# Supplementary Note: A Minibinder Strand Paired with a Methyltransferase Domain

A lone tryptophan stands out at this binding site, its broad aromatic side chain lying close to an exposed strand. The target was a Methyltransf_11 domain-containing protein, from a family of enzymes that typically transfer methyl groups from S-adenosylmethionine. The binder was a minibinder of 68 residues. Both the complexes and their predicted binding effects came from computation, not from experiments.

Target sequence: KCSQSAHNPPGDKLPLANNSVDFVVNSHVLEHFYDPIKTIEEWLRVVKPGGFVYMDIPHKERTFDRPRNRTTLAELIDRHSRPLAGVADAHGHHSVWITEDVLELCRHFNWTVAEWRDSDDKLGIGFTVVLKKT

Starting design: MEEFDYTFGDLSVRIIVINDEDTGNLVLLIVNTKTDKKAMFIGTKEEMEYLLSDGLDPLLESAKEFLS

Backbone model:
């Protein structure tokens, strides 16, 4: 007899059913995924209708990403249409955003933004976007 | 995968810790054992380990309205 279960769920593919959790909170993880659109879609899949996805995201101008170019919506759509293995890299940021960039992404996909803030906490290095699943 | 029960005031939860070795992130799945309400917290391993060692009460205080 041997164990057949060796699942470590990646952040962009969770071993959870549709509509199974009441809310998702994530902090400084979205920027590590190659395909953030797929990642947000997965979070919206697992959360129940009427539930929320809270995202705390580092802001380009307030982090070590300051000298880097902002990631464009076109680039994110391109990544999503050519899916590579969803390799997240805890040491590197695949995406660099200011608050307006993530709001633009959400508008493009018609994700409902319940709340957003250009500051996230006492340190102020990130920003917050809260999605509501309709 | 690690799991344990925890009590904070009237809130009785099962906490399930899932290690995402590919990303270095941890996922905390917190289940209210009475209502079956569930919250998922995702963060870096370092941040989540701090929450597990010293930060569960503040975390649960902030989340208890949604978990109840």
């Amino acid at each position: 007899k041997c164990s057949q279960s060796a699942h470590n769920p990646p952040g962009d593919k969770l071993p959870l059913a549709n509509n199974s959790v009441d809310f998702v909170v994530n902090s400084h993880v979205l920027e590590h995924f190659y395909d953030p659109i797929k990642t947000i879609e997965e979070w919206l899949r697992v959360v129940k209708p009427g539930g929320f996805v809270y995202m705390d995201i580092p802001h380009k101008e307030r982090t070590f990403d300051r000298p880097r170019n902002r990631t464009t919506l076109a680039e994110l759509i391109d990544r999503h249409s050519r899916p590579l293995a969803g390799v997240a890299d805890a040491h590197g940021h695949h995406s660099v955003w200011i608050t307006e960039d993530v709001l633009e992404l959400c508008r493009h996909f018609n994700w409902t933004v319940a709340e957003w803030r250009d500051s996230d906490d006492k340190l102020g290095i990130g920003f917050t976007v809260v999605l509501k699943k309709t | 995968m690690e799991e344990f029960d925890y009590t904070f005031g009237d809130l009785s939860v099962r906490i399930i810790v899932i290690n995402d070795e590919d990303t270095g992130n941890l996922v905390l799945l917190i289940v209210n054992t009475k209502t079956d309400k569930k919250a998922m917290f995702i963060g870096t391993k370092e941040e989540m380990e701090y929450l597990l060692s010293d930060g569960l009460d503040p975390l649960l205080e902030s989340a208890k309205e949604f978990l109840s």

The tryptophan is Trp43 of the target, and the nearby strand runs through target residues Phe23 to Ser27. In the starting model, binder strand 4 (Lys37 to Ile42) paired with it through backbone hydrogen bonds. Binder Phe66, on the helix, added a contact with target Phe23. Each mutant below was compared with the best design so far.

## Strand 4 beside Trp43 and Phe23

The first mutant carried Ile42Phe. Binder Ile42 sat on strand 4, where its backbone paired with target Val25 and Ser27 and its side chain packed against Asn26, Val29 and Trp43. The edit was predicted to be damaging, and Ile42 was kept. In the model, Phe42 met only Leu14 and Trp43, and the backbone pairing at this position was gone. The larger, rigid ring probably fitted less well than isoleucine.

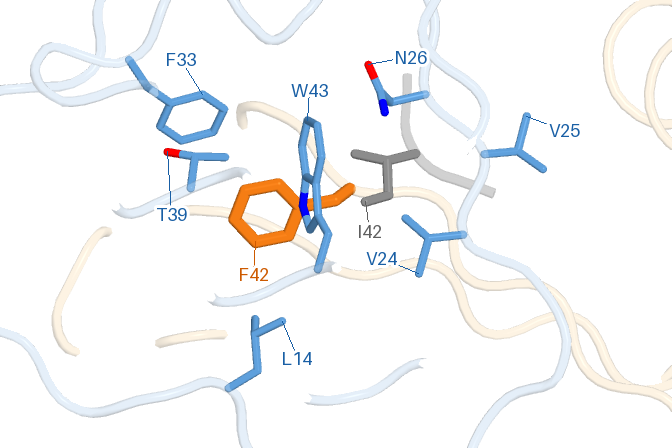
Close-up of Ile42Phe, with the old side chain in gray, the new one in orange and target residues including Leu14, Val25, Asn26 and Trp43 in blue. The close-ups each come from a single predicted structure, whose polar contacts are dashed; the text goes by what most predictions agree on, which may be fewer bonds.

The next mutant, Ala39Tyr, changed a small strand 4 residue that packed on target Phe23. Predicted affinity was about the same, so Ala39 stayed. Tyr39 touched both Phe23 and Val25, binder Lys38 gained backbone pairing with Phe23, and binder Glu47 gained a hydrogen bond to Ser27. These extra contacts brought no clear predicted benefit, and the model does not show why.

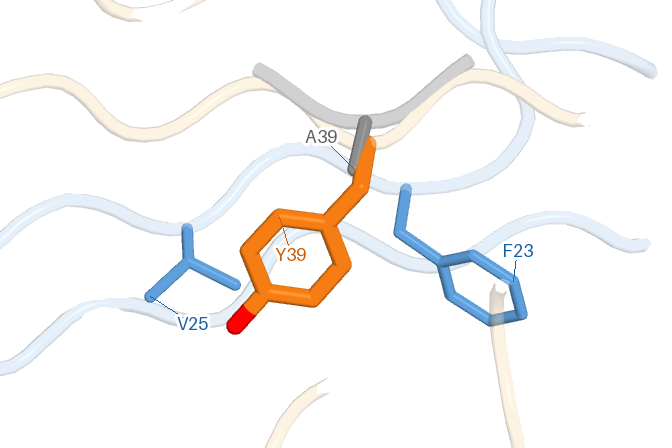
Close-up of Ala39Tyr beside target residues Phe23 and Val25.

Ala39Gly was then tried at the same position, removing the small side chain that rested on target Phe23. The mutant was predicted to bind much more tightly, and Gly39 was carried forward. Only a faint contact with Phe23 remained at residue 39, while Lys38 again gained backbone pairing with Phe23. That pairing had also appeared with Tyr39 without a predicted gain, so the contacts alone do not explain the result.

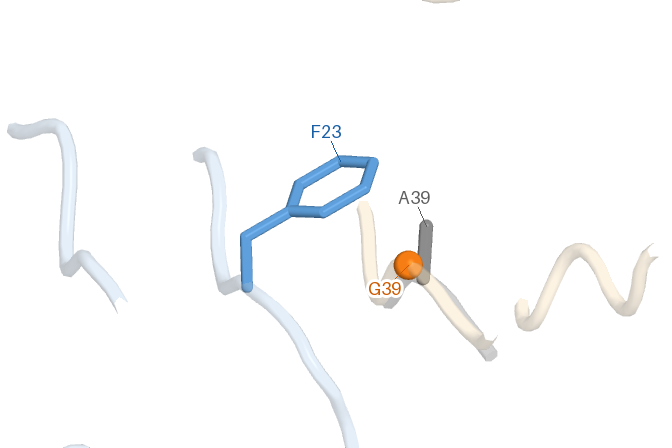
Close-up of Ala39Gly beside target residue Phe23.

## Strand 3 and the helix

Leu29Glu placed a charged residue on binder strand 3, where Leu29 had made only slight contact with target Val21. The predicted loss was large, and the edit was dropped. The binder shifted in the model, leaving Glu29 with a faint contact to target Leu16. A negative charge beside nonpolar residues is a likely reason.

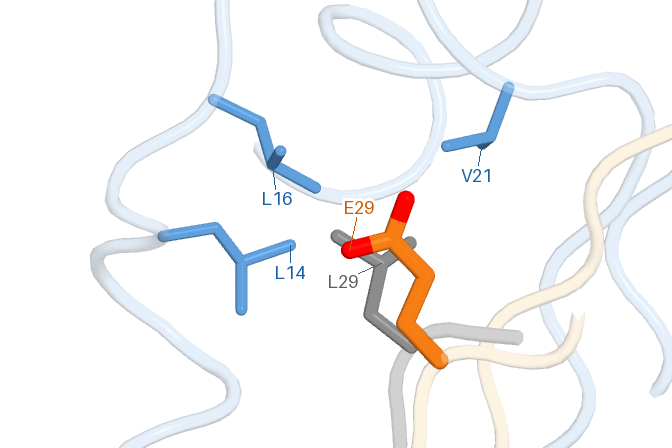
Close-up of Leu29Glu near target residues Leu14, Leu16 and Val21.

Lys38Arg/Pro58Glu/Phe66Leu combined one strand edit with two on the helix. Lys38 packed on target Val21 and used its backbone to hydrogen-bond with Asp22 and Phe23; Pro58 had no steady contact; Phe66 packed on Phe23. The combination was predicted to be advantageous, and all three edits were carried forward with Gly39. Arg38 kept every contact of the lysine, Glu58 came lightly against target Lys122, and Leu66 reached Tyr54 as well as Phe23. The opposite charges of Glu58 and Lys122 may have helped, but the gain cannot be assigned to any one edit.

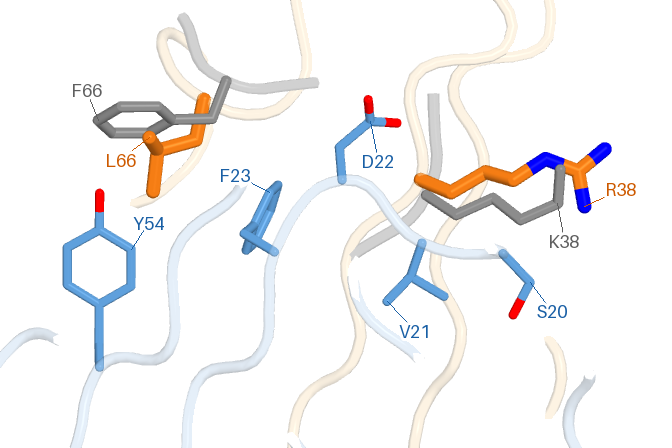
Close-up of Lys38Arg and Phe66Leu near target residues Val21, Asp22, Phe23 and Tyr54.

## Position 42 again, and the loop before strand 3

Ile42Phe was repeated in the improved background. Here Ile42 paired with the backbone of target Val25 and Ser27 and packed on Asn26 and Trp43. Predicted affinity fell, and isoleucine was retained. This time Phe42 kept the pairing and added contacts with Leu14 and Val24, although binder Thr23 lost its contact with target Phe33. Since more contact did not rescue the edit, the ring's size and shape remain the likelier problem.

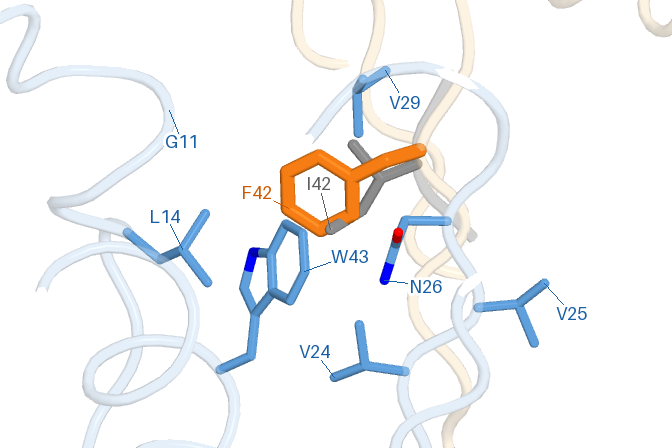
Close-up of Ile42Phe in the improved background, near target residues Leu14, Val24, Asn26 and Trp43.

Asp22Ala/Asn25Thr/Ser68Gln altered the edge of the binder. Binder Asp22 lightly touched target Asp89, Asn25 brushed Val29 and Phe33, and Ser68 had no steady contact. The trio was predicted to be tolerated, with no clear change, and was not carried forward. Ala22 and Gln68 made no steady contact, Thr25 kept a slight one with Val29, and binder Asp20 gained a side-chain hydrogen bond to the backbone of target Gly11. The original contacts were probably too weak for their loss to matter much.

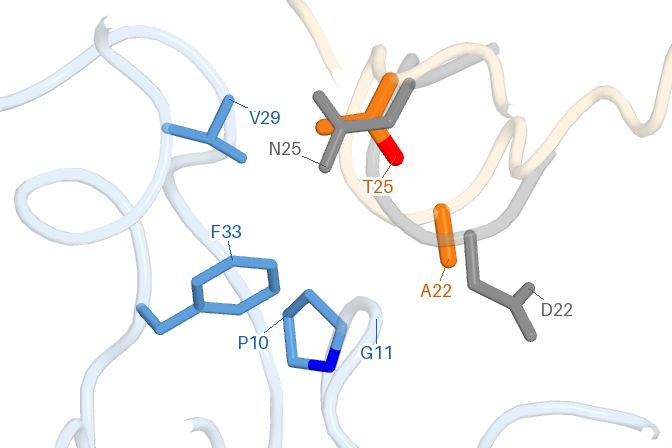
Close-up of Asp22Ala and Asn25Thr near target residues Gly11, Val29 and Phe33.

Gly24Asn changed a strand 3 residue with no steady target contact. Predicted affinity was essentially unchanged, and Gly24 was kept. Asn24 also made no steady contact, but Thr23 no longer packed on target Phe33. That neighboring contact therefore seems to contribute little by itself.

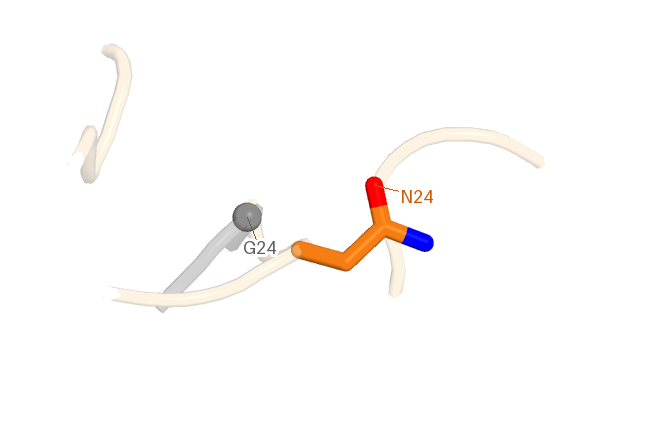
Close-up of Gly24Asn, with no target residue close enough to be drawn.

## Strand 4 in combination

Glu2Arg/Ile42Phe/Ser62Ala joined the familiar strand 4 edit to two residues without steady target contacts. Ile42 still had its pairing with Val25 and Ser27 and its packing on Asn26 and Trp43. The mutant was predicted to bind more weakly and was set aside. The binder shifted; Phe42 touched Gly11, Val24, Asn26, Val29 and Trp43, but lost its pairing with Ser27. Arg2 and Ala62 still made no steady contact, and Thr23 again lost Phe33. The result matches the predicted harm from Phe42 alone.

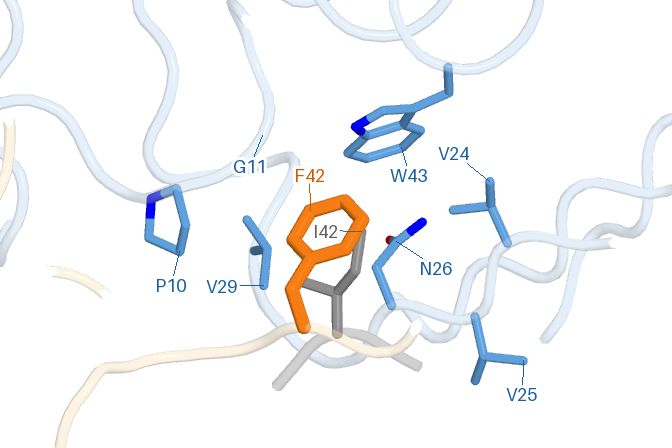
Close-up of Ile42Phe from the mutant with Glu2Arg and Ser62Ala, near target residues Gly11, Val25, Asn26 and Trp43.

Arg38Gln/Phe41Ile/Ile42Val changed three residues along the paired strand. Arg38 packed on Val21 and paired with Asp22 and Phe23, Phe41 packed on Phe23 and Val25, and Ile42 covered Asn26 and Trp43. The outcome was a predicted loss, and the best design stood. Gln38 lost the pairing with Phe23, Ile41 touched only Val25, and Val42 kept its backbone pairing but no longer reached Trp43. Smaller side chains at 41 and 42 may have left the target less well covered, though the three effects cannot be separated.

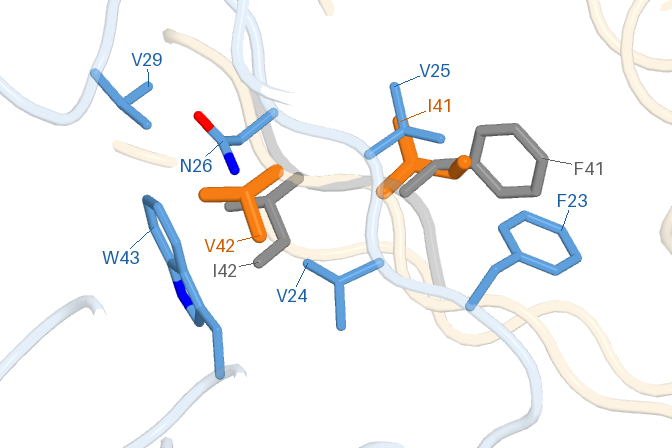
Close-up of Phe41Ile and Ile42Val near target residues Phe23, Val25, Asn26 and Trp43.

Asp20Asn/Val27Thr/Ile42Phe paired the phenylalanine with two edits at residues lacking steady contacts. Ile42 had the same partners as before. This mutant, too, had lower predicted affinity and was not adopted. After a shift of the binder, Phe42 packed on Leu14, Asn26, Val29, Phe33 and Trp43 but paired only with Val25. Asn20 lightly touched Gly11, Thr27 made no steady contact, and Thr23 lost Phe33. The bulky ring is again a plausible cause, but the other edits may have contributed.

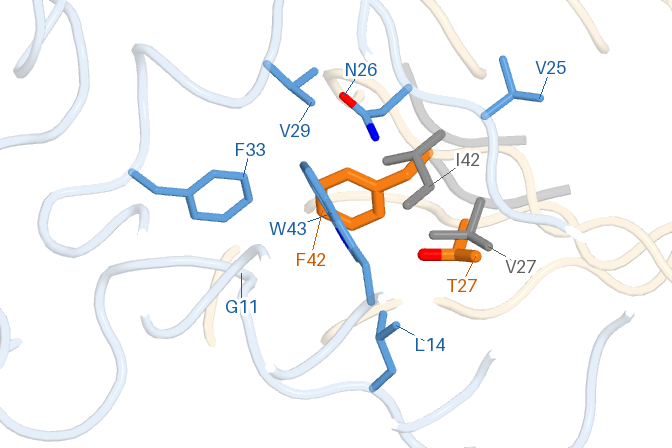
Close-up of Val27Thr and Ile42Phe near target residues Leu14, Asn26, Phe33 and Trp43.

Phe41Leu/Ile42Thr/Gly43Ile covered three neighbors. Phe41 packed on Phe23 and Val25, Ile42 on Asn26 and Trp43, and Gly43 lightly touched Ser27 and Val29. The combination was predicted to be severely damaging and was rejected. Leu41 lost Phe23, Ile43 had no steady contact, and Thr42 hydrogen-bonded to Asn26 and packed on Val29 while losing Trp43 and the pairing with Val25 and Ser27. Polar threonine was probably a poor substitute for isoleucine beside the tryptophan, although the loss belongs to the set.

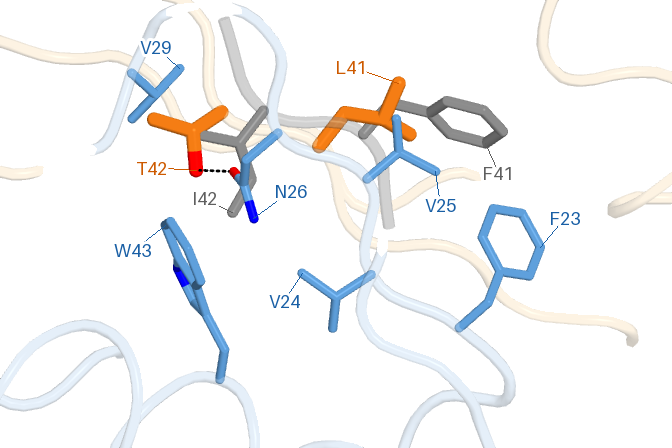
Close-up of Phe41Leu and Ile42Thr near target residues Phe23, Val25, Asn26 and Trp43.

Asp20Thr/Phe41Met/Glu58Gln touched two strands and the helix. Asp20 had no steady contact, Phe41 packed on Phe23 and Val25, and Glu58 sat lightly against Lys122. Predicted affinity dropped, so none of the edits was kept. The binder shifted, Thr20 packed on Gly11, Met41 met only Val25, Gln58 lost Lys122, and Thr23 lost Phe33. Losing the aromatic contact with Phe23 may have hurt, but this mutant does not isolate it.

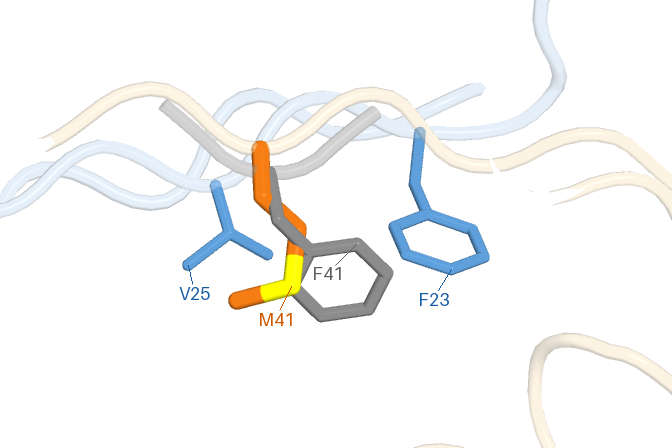
Close-up of Phe41Met near target residues Phe23 and Val25.

## The helix, strand 1 and the Asp22 contact

Ser53Lys added a positive charge on the helix, where Ser53 had no steady target contact. The edit was predicted to be tolerated, without a clear gain, and serine remained. Lys53 made no steady contact either, consistent with a position outside the interface.

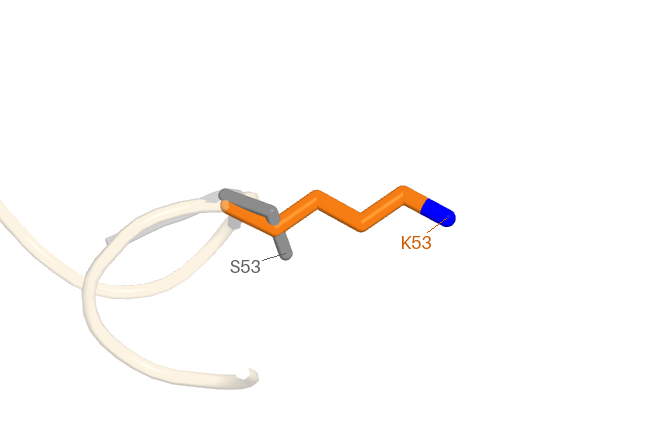
Close-up of Ser53Lys, with no target residue close enough to be drawn.

Phe8His replaced a strand 1 aromatic residue that had no steady contact with the target. Predicted binding was much the same, and Phe8 stayed. His8 was likewise without steady contact, so little direct effect would be expected.

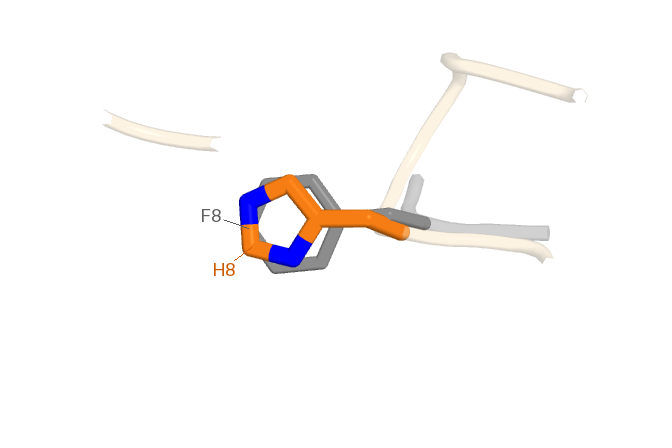
Close-up of Phe8His, with no target residue close enough to be drawn.

Asp22Gln/Arg38His/Leu67Lys combined loop, strand and helix edits. Binder Asp22 lightly touched target Asp89, Arg38 held Val21, Asp22 and Phe23, and Leu67 packed on Phe23. A large predicted loss followed, and the mutant was discarded. The model gave no reliable placement for the new residues, so their contacts cannot be described. Charged Lys67 in place of a nonpolar leucine may have contributed, but the three edits cannot be untangled.

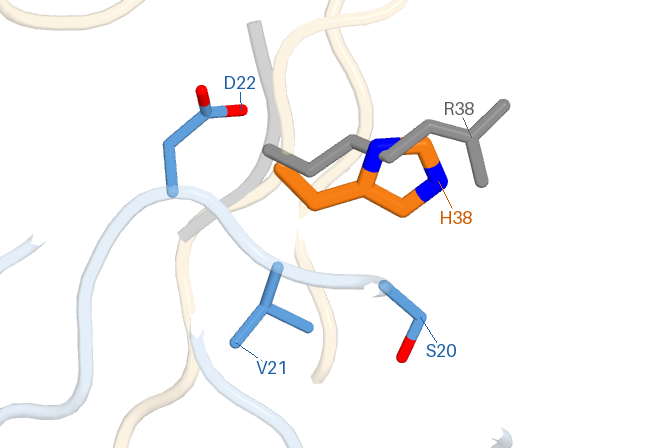
Close-up of Arg38His near target residues Ser20, Val21 and Asp22.

Lys64Arg exchanged one positively charged helix residue for another, at a site with no steady target contact. Predicted affinity was nearly unchanged, and Lys64 was kept. Arg64 made no steady contact, which fits a conservative edit away from the interface.

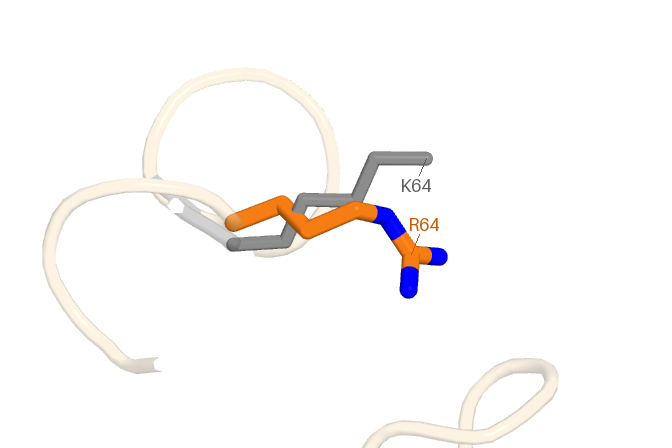
Close-up of Lys64Arg, with no target residue close enough to be drawn.

The best design overall was the starting sequence with Lys38Arg, Ala39Gly, Pro58Glu and Phe66Leu. Its predicted affinity was much higher than that of the starting design.

Final design: MEEFDYTFGDLSVRIIVINDEDTGNLVLLIVNTKTDKRGMFIGTKEEMEYLLSDGLDELLESAKELLS

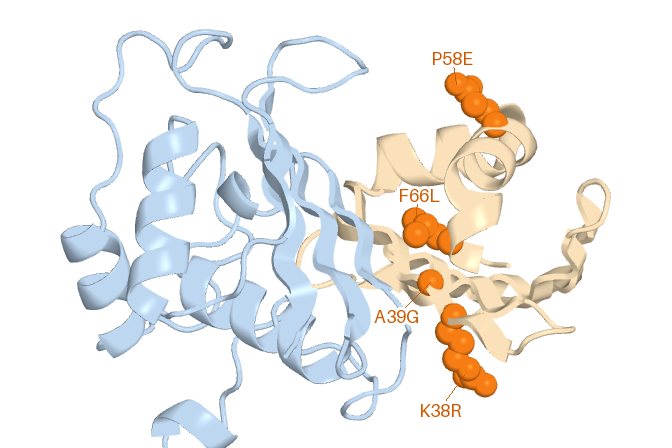
The whole final complex, with the target in pale blue, the binder in pale orange and the side chains that differ from the start as orange spheres.

## What this target wants from a binder

The predictions favor a binder strand that pairs with target residues Asp22 to Ser27, supported by nonpolar helix residues. At binder position 42, they favor isoleucine, which packs on Asn26 and Trp43. Phenylalanine was predicted to be damaging there both alone and in combinations, even when it made more contacts. Valine and threonine appeared only in losing combinations, so the case against them is less certain.

Position 41 appears to suit phenylalanine, which reaches both Phe23 and Val25. Isoleucine, leucine and methionine each lost Phe23, but always alongside other edits. Position 39 favors glycine, while alanine and tyrosine scored alike below it. At position 38, a long, positively charged side chain is a sensible choice near target Asp22; arginine came in with a favorable set, while glutamine and histidine appeared only in unfavorable ones.

On the helix, leucine at 66 can cover Phe23 and Tyr54, and leucine at 67 adds to the contact with Phe23. Glutamate at 58 may complement Lys122, though its own effect was never isolated. The clearest warning is against a negative charge at position 29. Positions 8, 24, 53 and 64 tolerated the single edits tried, which makes them better places to adjust other properties than to seek affinity.